# Side-chain substitutions in a minibinder against MraZ

The site on MraZ, a transcriptional regulator from Gammaproteobacteria, posed a problem of mixed chemistry. Nonpolar patches lay among arginines, glutamates and exposed backbone groups, so a binder had to cover hydrophobic surface while leaving polar groups with partners. All structures and binding effects described here were computed, and however plausible, none was measured.

Target sequence: MFRGYDELTMDAKGRIGLPTRYHDRVLAECQGKFVLTVDLREPCLVLYPLTEWEGIEARFNALPGSNPAIAMLKRRILGYATEISLDSAGRFLISPELRQFARLDKHVVLAGQGKKCEIWLKATWDALQAQILAEDFSAADLAQAIDTLAL

Starting binder, 89 residues: MNYKNLGNKDYALAAANMWLFDANLFLDYVKETGIRVKKATKIIKKIKVKIKKLRKVAEKGGKGAVKEAEKIVMEIESLFSDLFTLLKQ

This is the structural model for those sequences.
Amino acid sequence: MFRGYDELTMDAKGRIGLPTRYHDRVLAECQGKFVLTVDLREPCLVLYPLTEWEGIEARFNALPGSNPAIAMLKRRILGYATEISLDSAGRFLISPELRQFARLDKHVVLAGQGKKCEIWLKATWDALQAQILAEDFSAADLAQAIDTLAL
Amino acid sequence: MNYKNLGNKDYALAAANMWLFDANLFLDYVKETGIRVKKATKIIKKIKVKIKKLRKVAEKGGKGAVKEAEKIVMEIESLFSDLFTLLKQ
């Protein structure tokens, strides 16, 4: 289970390190193996433990490929999906193509999203967080979300 | 998409990259399937022109950049919708 966020530094080769608090769990649950791909809606990357990815891939493979929208979804998320493994230092490589997609530079954010992580350019992440804090959400919208979660 | 985010240069440029990736996926799809290649390619070219315009607006920034970027993005989304409709036929 991935939660919170971490500001990370990408090295010159394009590697970032998975935060150490995740290392024991990911070694136990997926042997340090992940799939890295692009997000369906936002200009960020998504990192799935391999075990979680296998379920997602099976659902996509069951969809009819003749539908143009489904064909595009498959090409986007499956076509750019790359299996990665953590190295002995807990780092993984982000390909140049994926770095270009998300406009990644030295400063990135890894954001936990439950069963997956997102990887963002820090400047983009900071702007989105500032926008969320400035949004005029109604108290009713917030109350409804809290009620849904039984918090 | 939250259009207010388009006022941030980094977000707008990243969205432009994402849509260019999508446009190229559609181009590969129509070339591979042969479905409506001529008409689809024309729409894809229009999308790429709008993406270039979005990048210029995002790089320039300044007053009114959000509204200008919103207009361009609505046009991009409409063109992608046209493309989906064309390919379903």

Each design was compared with the template, the best design up to that point. Substitutions always refer to the binder, and target residues are marked as such.

## F21D/L25K

F21D/L25K lowered predicted affinity. In helix 1, F21 had packed against target Y80 and F101; aspartate hydrogen-bonded to the tyrosine but lost the phenylalanine. K25 shifted from target R76 and Y80 toward M72, staying beside R75. Charges probably suited this partly aromatic patch poorly.

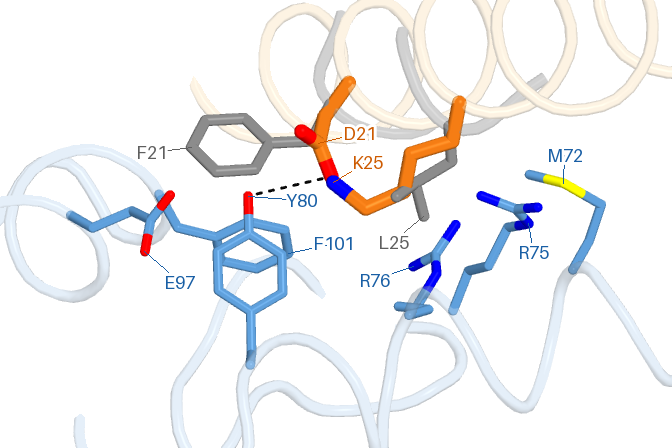
F21D/L25K near target R75, R76, Y80 and F101, with old side chains gray, new ones orange and target residues blue. In every panel, a dashed line is a polar contact in that particular model; the text goes by what most predictions agree on, which may be fewer bonds.

## A14Q/F84L

A14Q/F84L scored above the template and replaced it. A14, in helix 1, had touched only target P43. Glutamine hydrogen-bonded to target T124 and the backbones of P43 and A102, and packed against R103 and L121. In helix 3, L84 kept target A69 and added P68. The amide's reach offered a likely explanation, although neither substitution was tested alone.

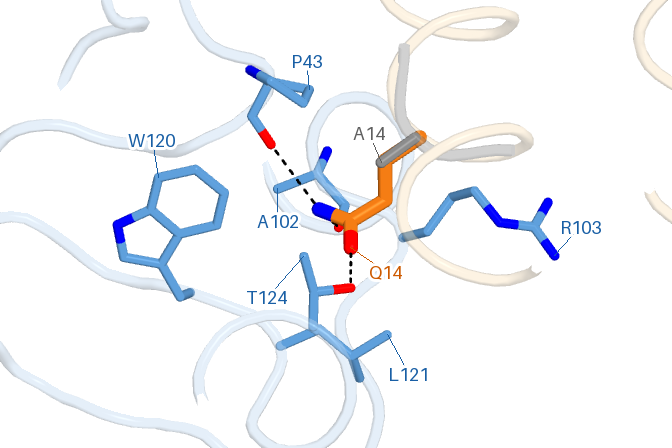
A14Q among target P43, A102, R103, L121 and T124.

## N5F/Y29R/E32L/K88R

Predicted affinity fell sharply with N5F/Y29R/E32L/K88R, and no reliable binding mode emerged. In the template, Y29 had covered target P68, A71, M72 and R75, while E32 formed a salt bridge to that arginine. Removing the acid and adding a positive charge nearby may have been costly.

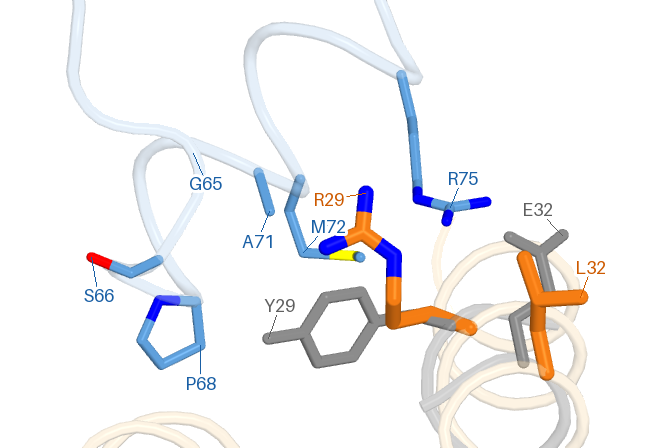
Y29R/E32L overlaid on the template's pose, near target P68, A71, M72 and R75.

## N8D/D10G/L13Y

N8D/D10G/L13Y scored far below the template and could not be placed with confidence. N8, D10 and L13 had rested on target A127, L121 and R103, respectively. Glycine removed a contacting side chain and may have loosened the start of helix 1.

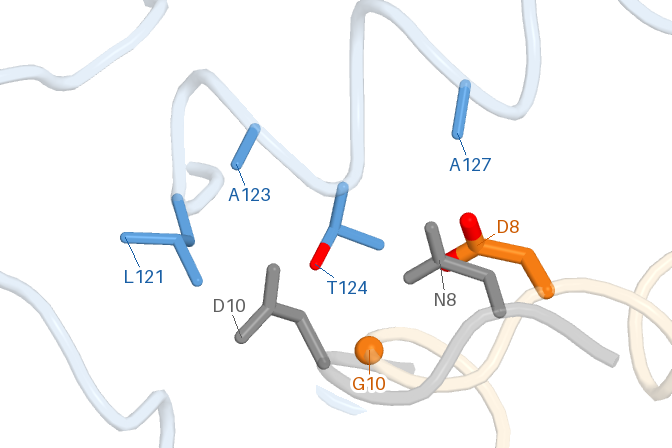
N8D/D10G beside target L121, A123, T124 and A127.

## A15I/L25A

With A15I/L25A, predicted affinity was lower. I15 packed on target P43, which alanine had only grazed, but A25 was too short to retain leucine's packing against target R75 and R76. Binder Q14 also lost its hydrogen bond to the target P43 backbone. These losses apparently outweighed the gain.

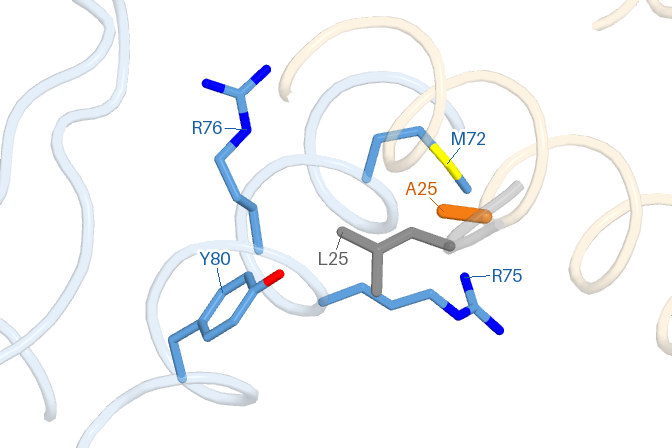
L25A facing target M72, R75, R76 and Y80.

## F26Y/K88E

F26Y/K88E left predicted affinity essentially unchanged, and the template stayed. Either ring at position 26 lay against target M72, and either charge at position 88 against target P68, suggesting that neither the hydroxyl nor the charge mattered much.

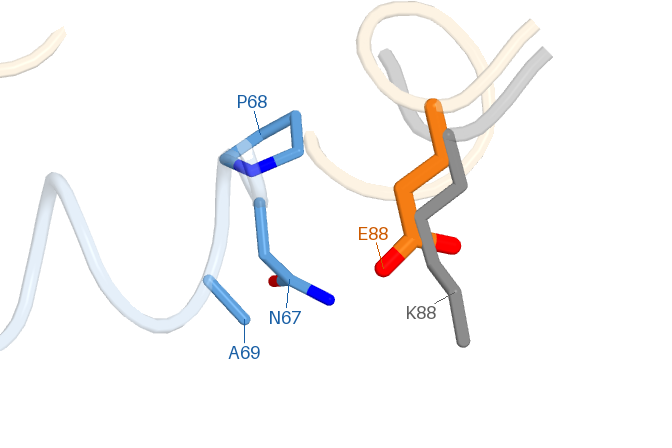
K88E next to target N67, P68 and A69.

## N5L/A15V/W19F

N5L/A15V/W19F raised predicted affinity and became the template. In the N-terminal loop, N5 had contacted target L128; leucine covered A127 as well, plausibly a better match for these nonpolar residues. Position 15 still only brushed target P43, and position 19 had no lasting contact before or after.

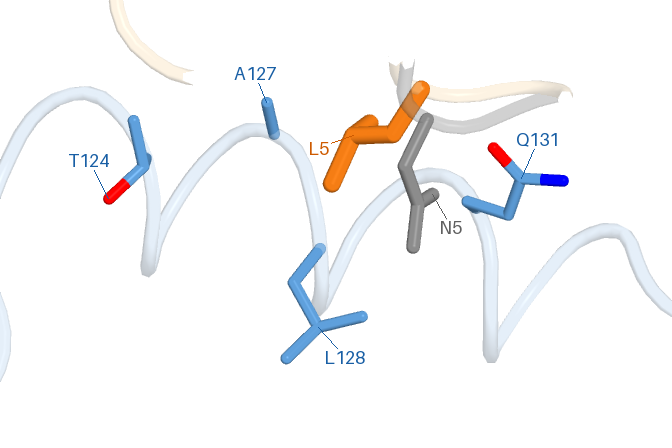
N5L against target A127 and L128.

## L5N/Q14E

For L5N/Q14E, predicted affinity was much lower. Restoring N5 gave up target A127. E14 gained a salt bridge to target R103 and kept the T124 hydrogen bond, but lost L121 and the bond to the A102 backbone. Unlike glutamine, a carboxylate cannot donate to a backbone carbonyl, which may explain part of the decline.

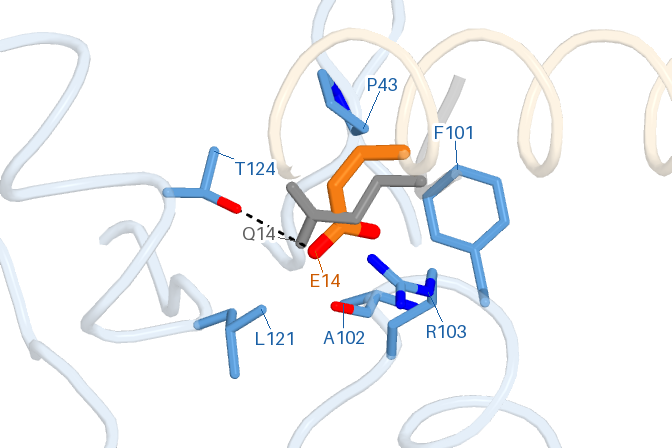
Q14E among target P43, A102, R103 and T124.

## N17S/M18Y

N17S/M18Y scored well below the template. The shorter S17 lost asparagine's hydrogen bond to the target Q100 backbone. Y18 bonded to the target L40 backbone but gave up methionine's contacts with target E42 and F101, perhaps because a rigid ring fitted less well than a flexible chain.

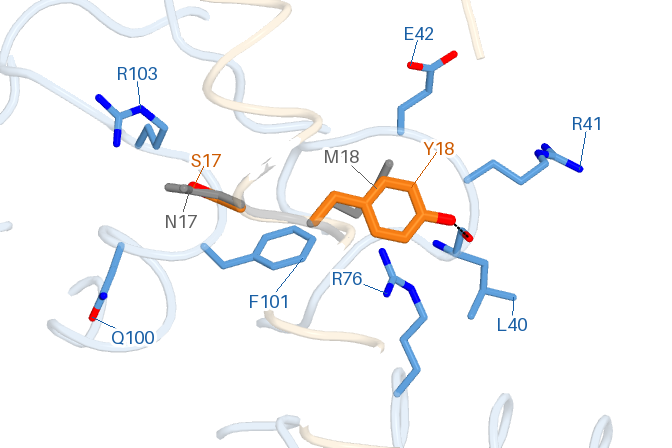
N17S/M18Y near target L40, E42, Q100 and F101.

## L5Y/D10S/L13E/F21L

A large drop in predicted affinity followed L5Y/D10S/L13E/F21L. Y5 moved from target A127 toward Q131 and I132, and S10 exchanged target L121 for a hydrogen bond to T124. E13 touched target R103 without forming a salt bridge, while L21 retained target Y80 and F101. Binder Q14 lost its bond to the target A102 backbone, but no single cause could be isolated.

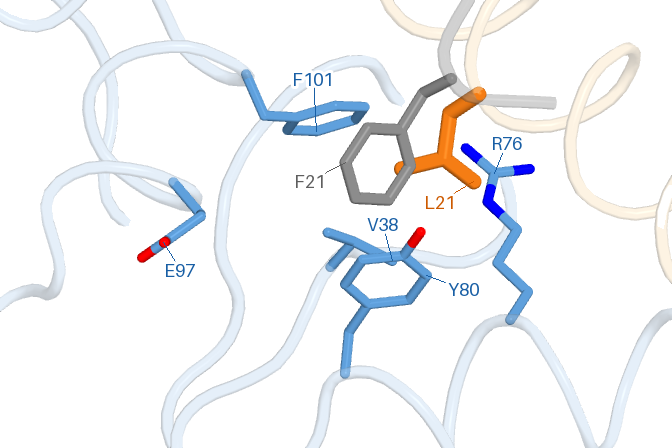
F21L beside target R76, Y80 and F101.

## F21I/E70R/M74A

F21I/E70R/M74A scored about level with the template and was not retained. Isoleucine packed on target Y80 and F101 as phenylalanine had, suggesting that a ring was unnecessary. Positions 70 and 74, in helix 3, stayed clear of the target. Binder M1 and N17 gained hydrogen bonds to the backbones of target R41 and F101, and binder D10 paired with target R103, without evident net benefit.

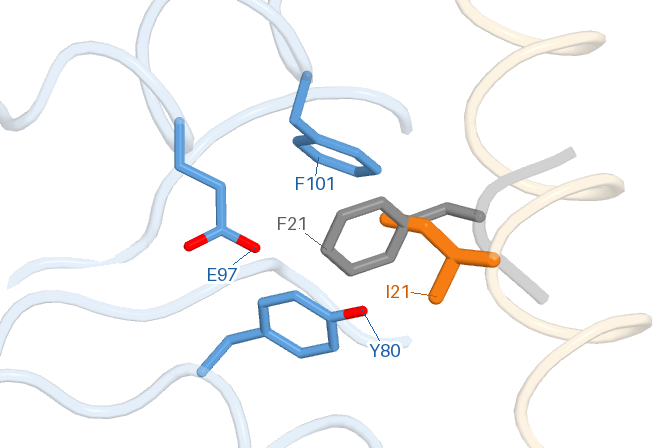
F21I against target Y80 and F101.

## L20E/F21I/A69I/K88S

Predicted affinity was higher for L20E/F21I/A69I/K88S, which became the template. I21 again met target Y80 and F101, and the same bonds appeared at binder M1, D10 and N17. Binder E20 and I69 made no persistent target contact, and S88 largely withdrew from target P68. The contacts did not explain the advantage over the preceding design.

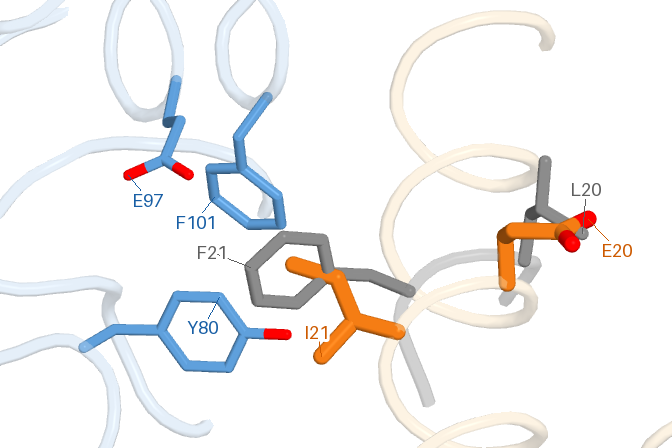
L20E/F21I near target Y80, E97 and F101.

## N2S/L5N/Q14E/M18L

N2S/L5N/Q14E/M18L gave far lower predicted affinity and no dependable pose. It repeated the unfavorable L5N/Q14E pair and also replaced M18, which had spanned target R41, E42, P43 and F101. N2 had made only glancing contacts.

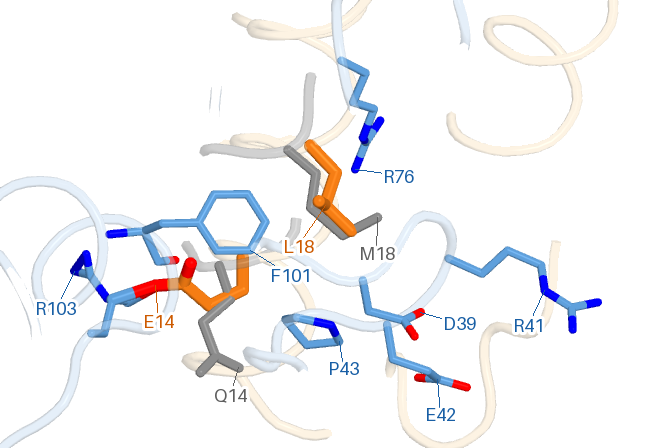
Q14E/M18L near target R41, E42, P43, F101 and R103.

## D10S/E32Q

D10S/E32Q fell far below the template in predicted affinity. S10 lost the salt bridge to target R103 and scarcely reached L121, while Q32 replaced the salt bridge to target R75 with a hydrogen bond. The result suggested that charge pairing mattered at one or both arginines.

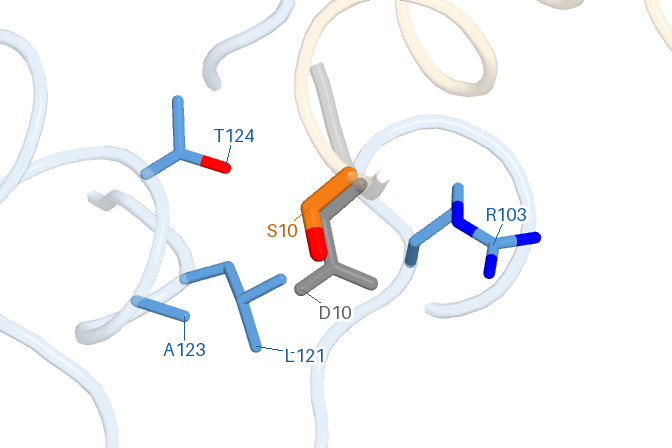
D10S beside target R103, L121, A123 and T124.

## D10F/V15K/F26L/D28E

Predicted affinity dropped steeply with D10F/V15K/F26L/D28E. F10 packed on target L121 and A123 but could not pair with R103. K15 bonded to the target R41 backbone, while binder M1 lost its own bond there. L26 kept target M72, and position 28 remained marginal. The new contacts apparently did not repay the lost polar ones.

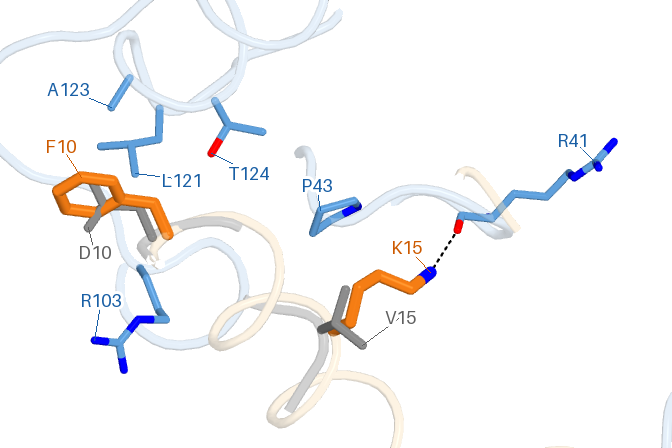
D10F/V15K near target R41, P43, R103 and L121.

## M1E/L5V

M1E/L5V scored much lower than the template. E1 lost methionine's backbone hydrogen bond to target R41, whereas V5 kept target A127 and L128 and added Q131. The terminus may have been displaced, although the earlier template had managed without that bond.

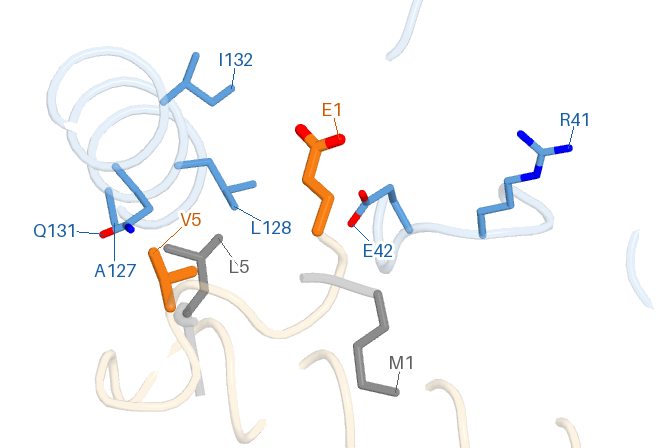
M1E/L5V near target R41, E42, A127 and L128.

## L5Y/L87N

L5Y/L87N reduced predicted affinity. Tyrosine again traded target A127 for Q131, and binder M1 lost its bond to target R41. N87 still touched target P68, although an amide was probably a poorer partner than leucine for the proline ring.

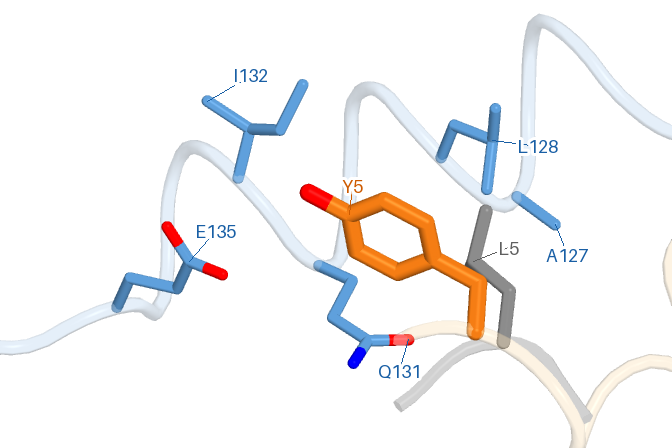
L5Y beside target A127, L128 and Q131.

## Final design and site preferences

The best design combined A14Q/F84L, N5L/A15V/W19F and L20E/F21I/A69I/K88S. Its predicted affinity was far higher than that of the starting binder, and its interface was modelled with confidence.

Final sequence: MNYKLLGNKDYALQVANMFEIDANLFLDYVKETGIRVKKATKIIKKIKVKIKKLRKVAEKGGKGAVKEIEKIVMEIESLFSDLLTLLSQ

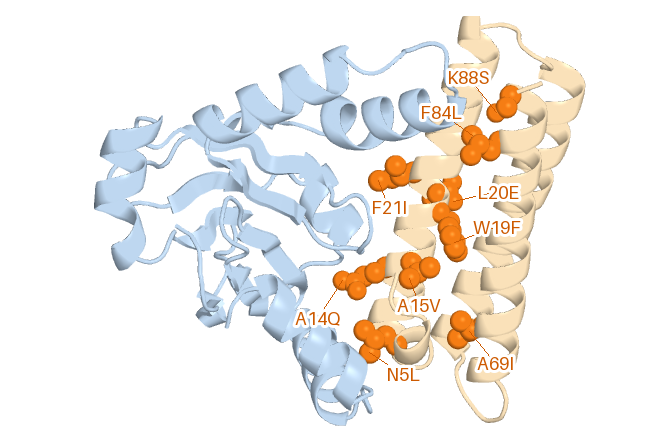
The final complex, with the target pale blue, the binder pale orange and side chains differing from the start as orange spheres.

Helix 1 carried most of the interface. Although substitutions were always tested in groups, the predictions favored neutral amides at binder positions 14 and 17 to meet the target backbone around Q100 to A102, and acids at 10 and 32 opposite target R103 and R75. Binder D22 paired with target R76 and Y11 bonded to target E42, but neither was varied.

Favored nonpolar contacts came from flexible M18 beside target P43 and F101, isoleucine or phenylalanine at 21 against target Y80 and F101, and L25, F26 and Y29 along the target helix bearing M72 and R75. At the edges, L5 covered target A127 and L128, M1 met the target R41 backbone, and L84 and L87 lay against target P68.

The predictions argued against designs that removed the acids at 10 or 32, charged positions 14, 21 or 25, shortened L25, or replaced M1, L5, N17 or M18. An added hydrogen bond or salt bridge did not by itself ensure higher predicted affinity.